# Minibinder edits against a barrier-to-autointegration factor-like protein

The binder covers a largely hydrophobic, helical surface of a barrier-to-autointegration factor-like protein from Bilateria, along with neighbouring loops and the C-terminus. It is a 90-residue minibinder that meets this surface with its second and third helices. All structures and effects on binding described here are computed predictions, not laboratory measurements.

Target sequence: MKQNIFKRCIAYNIHKSVNSTSKKYIIFINESMAFKPVTAIPGVGPVYGRRLAEKGFSLAPQVYGKYLQKNEAEFKLWFQEICGASAKTQIDCCRAFHEWSDNFL

Starting binder sequence: NEEEEGVSREELLRALEEAVARLRRLIKAVRNAKSPDEITQIIPGLVQVLSALREILRLSPDDPEITRRALAQISRVRRVILRIVRERQQ

A model of the two together, with the target as the first chain:
């Protein structure tokens, strides 16, 4: 029971969110992103991740730096230009960074 | 249960001092930055310092001095990030 405190926190958070929220999203917003690869970002798979890494963005906090430096519209355009991110991925990423900021800052 | 897995208080205090020193250098780098690209390059360091401070806090839940100091430094990281966000509009 006491060794399952992390699992209970995960289950509790899933219970509070709508059931459509992905496991990847829940993990991202609840863990430090220091040293995480860009593929840890919700919506960023191997294809987008490779394109980001080719442009010097191999770590999640590097993309987060762009999110912080640009307003939301500018970030979404940059994200599309740099790796071809779909509109859904753009929205999911911004949402994840916003929630991460609320949890960690 | 587990044999000697933790970090000593002395090691946590040294880690806290290192985090403070790194944060001071990062704040100076933000103030001296001449472009958004330079700011973007500093963000991973800020996130790393934040992670270290939060880990120090987790490892010393019953130490009021370490707790107070770590929380103060986390607040500094937060203020630096808020400043970065405000200054992008200039």

Each round edits the running best, initially the starting binder. Edited residues always belong to the binder, and the residues they contact belong to the target.

## Round 1: Leu50 to Tyr and Arg88 to Glu

Leu50, in helix 2, rests against target Phe104. Arg88, in helix 3, touches Gln69 and Lys70 and hydrogen-bonds to the backbone of Leu68 and Lys70. Following these edits, the predicted complex is far less stable. The binder cannot be placed reliably. Glutamate may sit poorly beside backbone carbonyls, although the two effects cannot be separated.

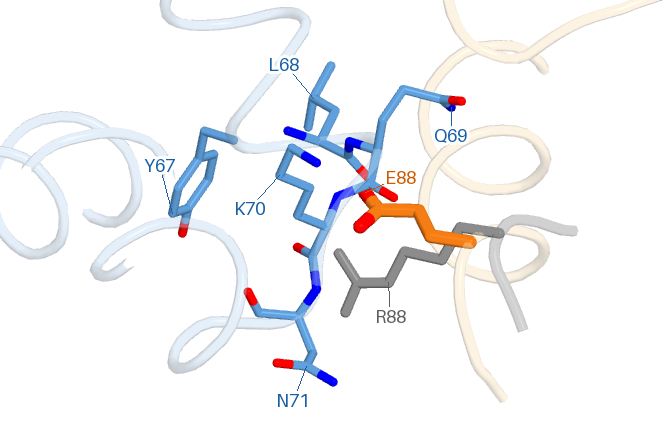
Arg88 to Glu near target Leu68, Gln69 and Lys70, with the old side chain gray, the new one orange and target residues blue. These views use one predicted model apiece and draw its polar contacts as dashes; the description keeps to bonds found in a majority of the models.

## Round 2: Leu50 to Tyr and Val85 to Gln

Leu50 contacts target Phe104, and Val85 in helix 3 contacts Leu68. The model says the pair weakens the interface. Tyr50 touches Phe104 and Leu105 and adds a hydrogen bond to the Phe104 backbone, while Gln85 still meets Leu68. A polar amide against leucine may be costly. Since Tyr50 permits a defined complex here, Glu88 probably contributed to the loss in round 1.

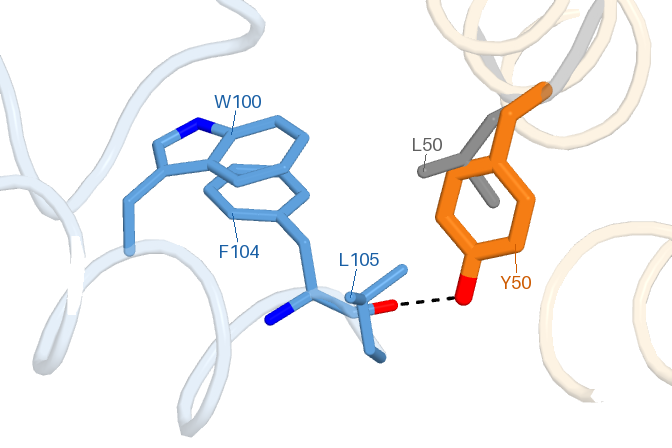
Leu50 to Tyr near target Trp100, Phe104 and Leu105.

## Round 3: Arg78 to His

Arg78, in helix 3, lies against Leu105, the target's last residue. Relative to the running best, histidine makes a much poorer predicted binder. No dependable binding arrangement emerges. A short, mostly neutral ring probably cannot replace a long, positive side chain near the terminal carboxylate.

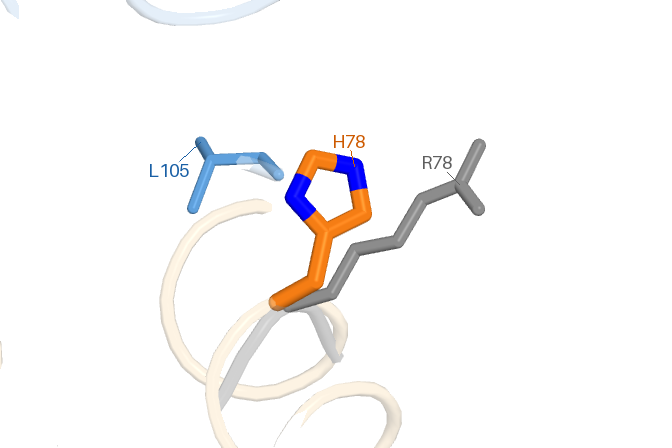
Arg78 to His near target Leu105.

## Round 4: Ile43 to Phe and Pro44 to Val

In helix 2, Ile43 covers target Gly65 and Leu68, and Pro44 meets Pro61 and Gln62. With both edits, the modelled complex is far less stable. The old partners remain and Phe43 also reaches Gln69, but binder Thr40 leaves Gly65 and Lys66, and binder Val47 loses Met33. The bulky ring may prevent the helices from settling closely together.

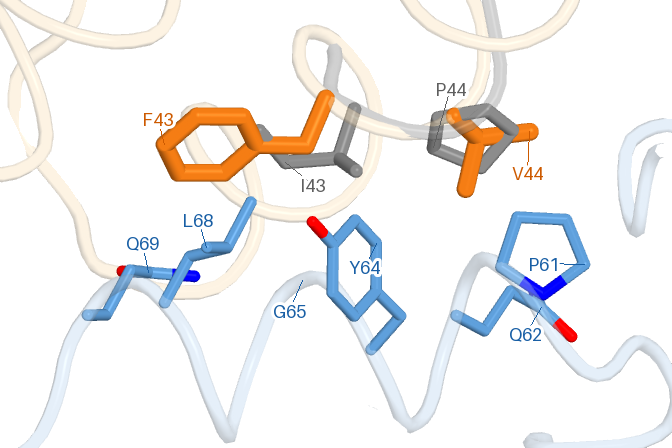
Ile43 to Phe and Pro44 to Val near target Pro61, Gln62, Gly65 and Leu68.

## Round 5: Pro44 to Thr and Arg88 to Tyr

Pro44 touches target Pro61 and Gln62, while Arg88 bonds to the backbone of Leu68 and Lys70. The model leaves the interface about as strong as before, and the running best stands. Thr44 keeps only Pro61 and Tyr88 only Gln69, while binder Gln48 gains a hydrogen bond to the Ala34 backbone. The arginine's bonds thus appear dispensable in this combination.

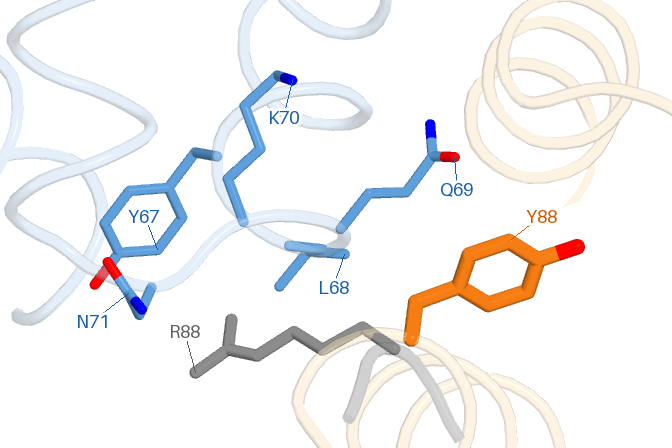
Arg88 to Tyr near target Leu68, Gln69 and Lys70.

## Round 6: Thr40 to Val and Arg88 to Met

Thr40, in helix 2, sits against target Gly65 and Lys66, and Arg88 engages Leu68 through Lys70. The edited design is predicted to bind far more poorly than the running best. Its position on the target is uncertain. Both edits remove polar groups at a polar edge, which may matter, but neither is isolated.

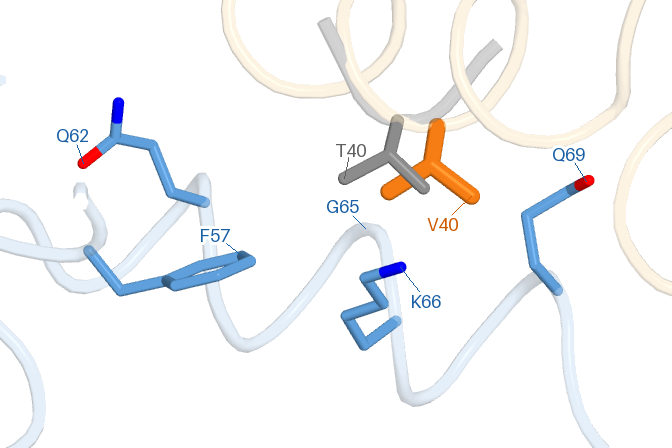
Thr40 to Val near target Gln62, Gly65, Lys66 and Gln69.

## Round 7: Leu50 to Glu

Leu50 makes a nonpolar contact with target Phe104. After this edit, the computed complex is much less stable. The model finds no convincing placement. A carboxylate probably pays heavily for shedding water beside an aromatic ring and near the negative C-terminus.

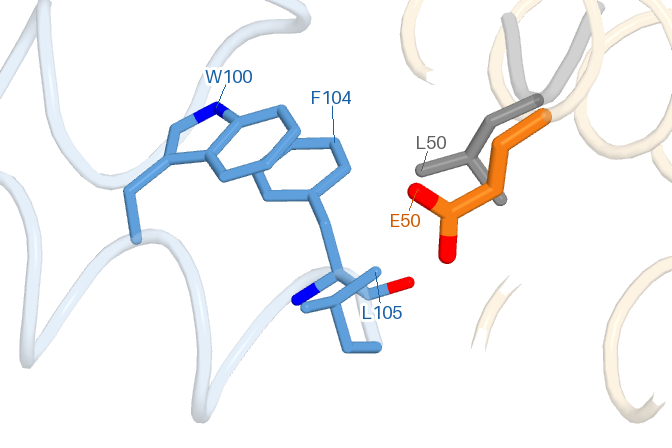
Leu50 to Glu near target Trp100, Phe104 and Leu105.

## Round 8: Val47 to Trp and Gln48 to Phe

Val47, in helix 2, nestles among target Met33, Ala34, Pro61, Tyr64 and Trp100, and Gln48 touches Phe35. According to the model, these edits greatly weaken the interface. The complex is no longer well defined. Tryptophan likely overfills a hollow suited to valine, though Phe48 may contribute.

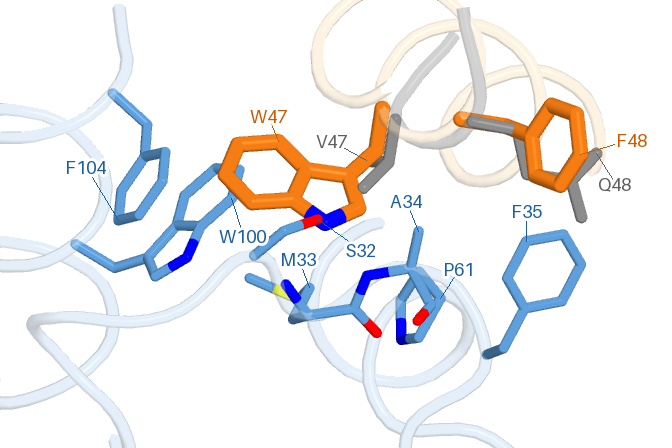
Val47 to Trp and Gln48 to Phe near target Met33, Ala34, Phe35, Pro61 and Trp100.

## Round 9: Pro36 to Leu and Ile43 to Trp

Pro36, early in helix 2, only grazes target Gln69, while Ile43 covers Gly65 and Leu68. Against the running best, the pair gives a far poorer predicted binder. No reliable complex forms. As in round 4, a large ring facing Gly65 is the likelier cause, although it is again accompanied by another edit.

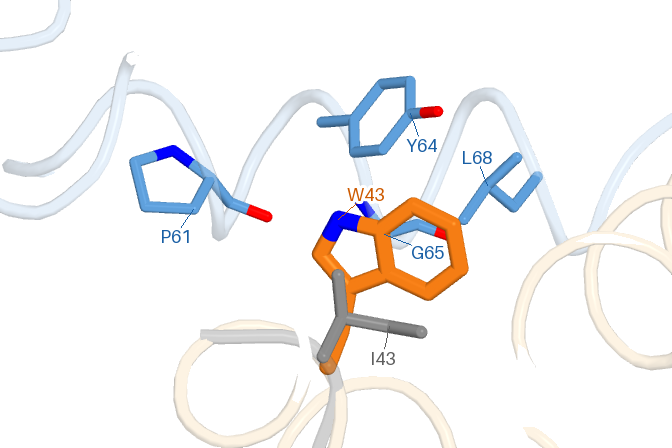
Ile43 to Trp near target Tyr64, Gly65 and Leu68.

## Round 10: Ile81 to Tyr

Ile81, in helix 3, bridges target Leu68 and Leu105. With tyrosine here, the predicted complex is far less stable. The binder's placement becomes doubtful. The space between the leucines probably suits a compact aliphatic group better than a long ring bearing a hydroxyl.

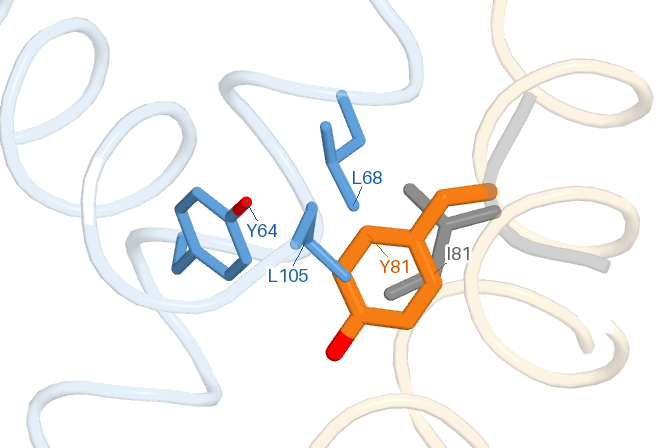
Ile81 to Tyr near target Tyr64, Leu68 and Leu105.

## Round 11: Ile43 to Val

Ile43 faces target Gly65 and Leu68. The model says this edit strengthens the interface, and the variant becomes the running best. Val43 keeps both partners and adds Tyr64. Since glycine has no side chain, removing one carbon may let the binder settle closer to the target helix, consistent with the losses seen with aromatic rings here.

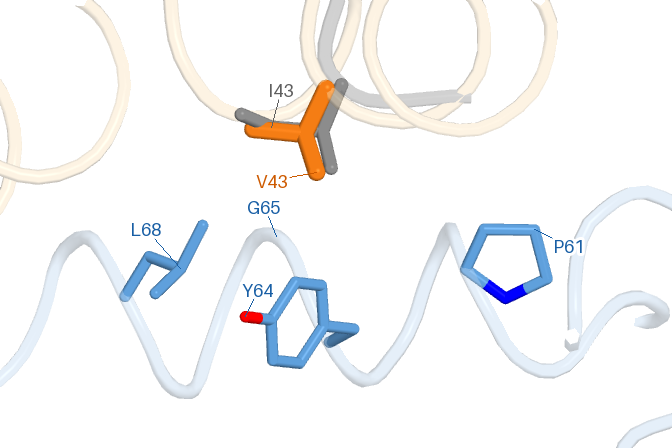
Ile43 to Val near target Tyr64, Gly65 and Leu68.

## Round 12: Arg54 to Lys and Ile74 to Met

In the running best, Arg54 of helix 2 touches target Phe104 and hydrogen-bonds to its backbone. Ile74, in helix 3, has no consistent partner. The pair yields a poorer predicted binder. Lys54 keeps the contact but loses the hydrogen bond, a plausible cause. Met74 remains uninvolved, though an indirect effect is possible.

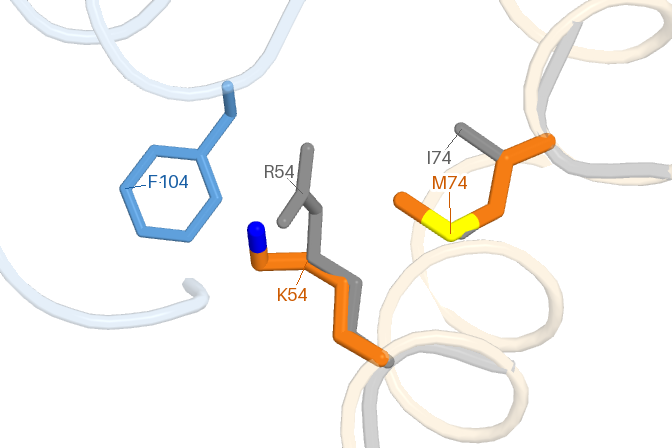
Arg54 to Lys and Ile74 to Met, shown with target Phe104.

## Round 13: Ile39 to Thr

Ile39, in helix 2, leans on target Gln69. Following the edit, the modelled complex is less stable. Thr39 touches the same residue, so the contacts do not explain the loss. A smaller, more polar side chain may cover the glutamine less well.

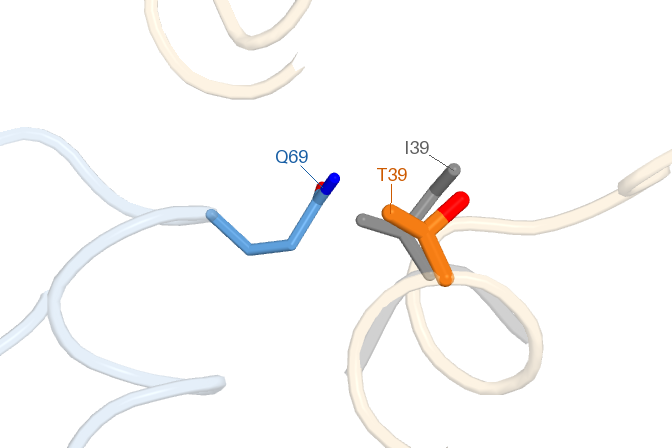
Ile39 to Thr near target Gln69.

## Round 14: Arg78 to Tyr

Arg78 still lies against target Leu105. The model indicates that tyrosine sharply weakens the interface. As with histidine, the binder finds no trustworthy position, suggesting that a ring cannot supply the flexibility or charge suited to the C-terminus.

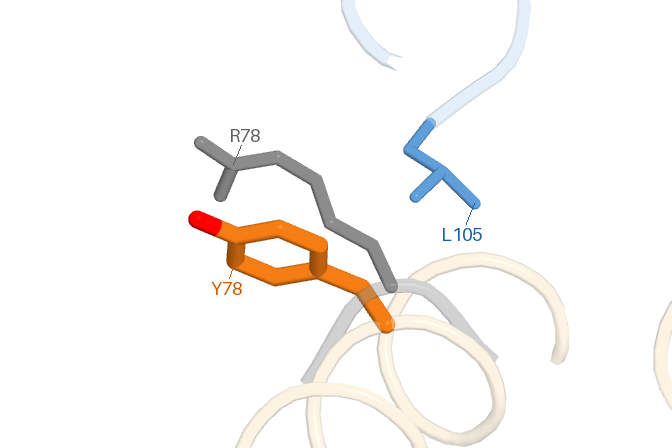
Arg78 to Tyr near target Leu105.

## Round 15: Gln48 to Arg and Arg78 to Lys

Gln48 contacts target Phe35, and Arg78 contacts Leu105. Compared with the running best, this design is expected to bind less well. Arg48 reaches both Ala34 and Phe35, and Lys78 retains Leu105, so the contacts offer no explanation. Unlike the rings, lysine preserves a defined complex, which fits a preference for a flexible cation at position 78.

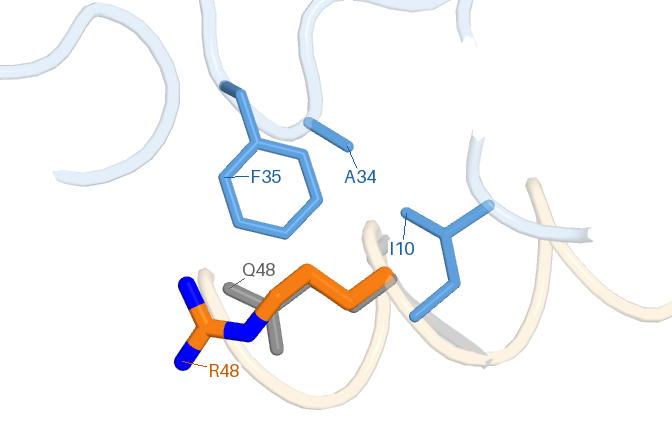
Gln48 to Arg near target Ala34 and Phe35.

## Round 16: Pro44 to His

Pro44 meets Pro61 and Gln62 near the start of a target helix. With histidine in its place, the computed complex is much less stable. The binding geometry is unresolved. A rigid polar ring may be too bulky for this close approach.

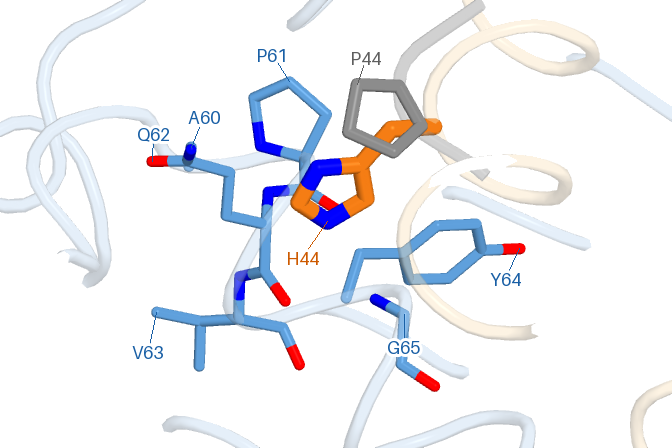
Pro44 to His near target Pro61 and Gln62.

## Round 17: Pro44 to Leu and Arg54 to Tyr

Pro44 touches target Pro61 and Gln62, while Arg54 touches Phe104 and bonds to its backbone. The model says these edits strengthen the interface, and both join Val43 in the running best. Leu44 contacts Leu59 and Pro61, and Tyr54 keeps both interactions with Phe104. Elsewhere in the binder, Pro36 (through its backbone) and Thr40 gain hydrogen bonds to Gln69, Thr40 shifts from Gly65 and Lys66 to Gln62, and Leu50 leaves Phe104. Leucine may improve nonpolar coverage and helix regularity, and tyrosine may suit the aromatic partner, but the credit cannot be divided.

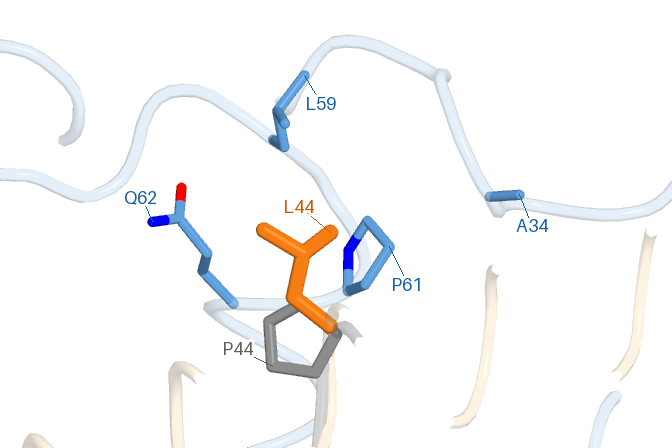
Pro44 to Leu near target Leu59, Pro61 and Gln62.

## Round 18: Val47 to Tyr

Val47 occupies the hollow lined by target Met33, Ala34, Pro61, Tyr64 and Trp100. Relative to the running best, tyrosine makes a far poorer predicted binder. The model cannot settle on a placement. This single edit supports the inference from round 8 that the hollow lacks room for an aromatic ring.

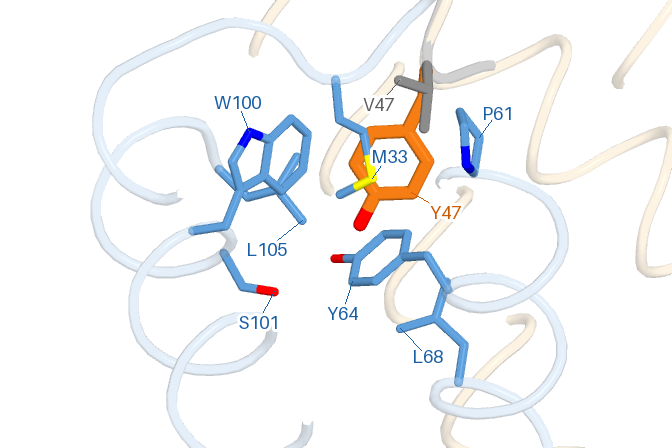
Val47 to Tyr near target Met33, Pro61, Tyr64 and Trp100.

## Round 19: Pro36 to Tyr and Gln89 to Tyr

The Pro36 backbone hydrogen-bonds to target Gln69. Gln89, in helix 3, now touches Gln69 and Lys70 and makes the backbone bonds to Leu68 and Lys70 once made by Arg88. After both edits, the predicted complex is less stable. Tyr36 keeps its backbone bond and lies against Gln69, but Tyr89 loses steady contact with the target, and binder Arg88 leaves Gln69. These losses at the end of helix 3 are the likely cause.

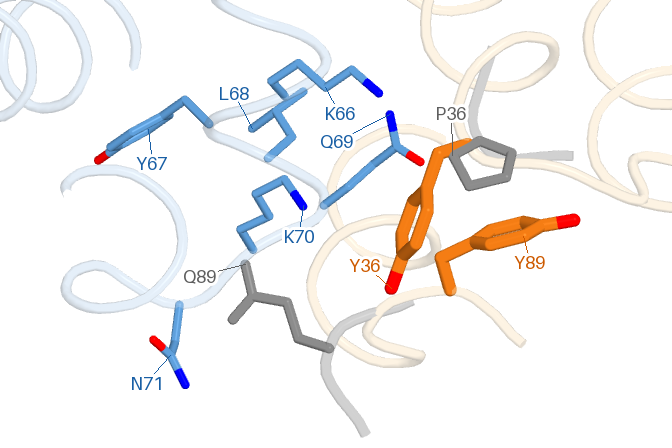
Pro36 to Tyr and Gln89 to Tyr near target Leu68, Gln69 and Lys70.

## The resulting design

The best design overall comes from round 17 and carries Ile43 to Val, Pro44 to Leu and Arg54 to Tyr. It is predicted to bind far better than the starting binder, with a confidently modelled interface.

Final binder sequence: NEEEEGVSREELLRALEEAVARLRRLIKAVRNAKSPDEITQIVLGLVQVLSALYEILRLSPDDPEITRRALAQISRVRRVILRIVRERQQ

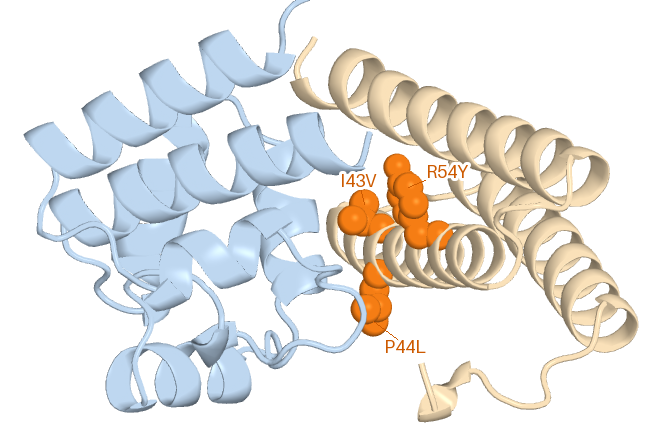
The whole final complex, with the target pale blue, the binder pale orange and side chains that differ from the start as orange spheres.

## What the target wants from a binder

The predictions favor a compact aliphatic centre: binder Val47 in the hollow beside target Tyr64 and Trp100, Val43 over Gly65, and Ile81 and Val85 against Leu68. They also favor binder Leu44 beside target Leu59 and Pro61, together with Tyr54 bonding to the Phe104 backbone, although these are supported only as a pair.

At the edges, they favor binder Arg78 at the target's C-terminus, Ile39 against Gln69, and polar groups at positions 40 and 89 for Gln69 and the adjoining backbone. Binder Asp37 keeps a salt bridge to target Lys66, and binder Ser51 a hydrogen bond to target Ser32, but neither is tested.

The predictions disfavor aromatic rings at binder positions 43, 47, 78 and 81, histidine at 44 and glutamate at 50. Added contacts alone do not ensure a predicted gain, and close fit appears to matter more than bulk on this surface.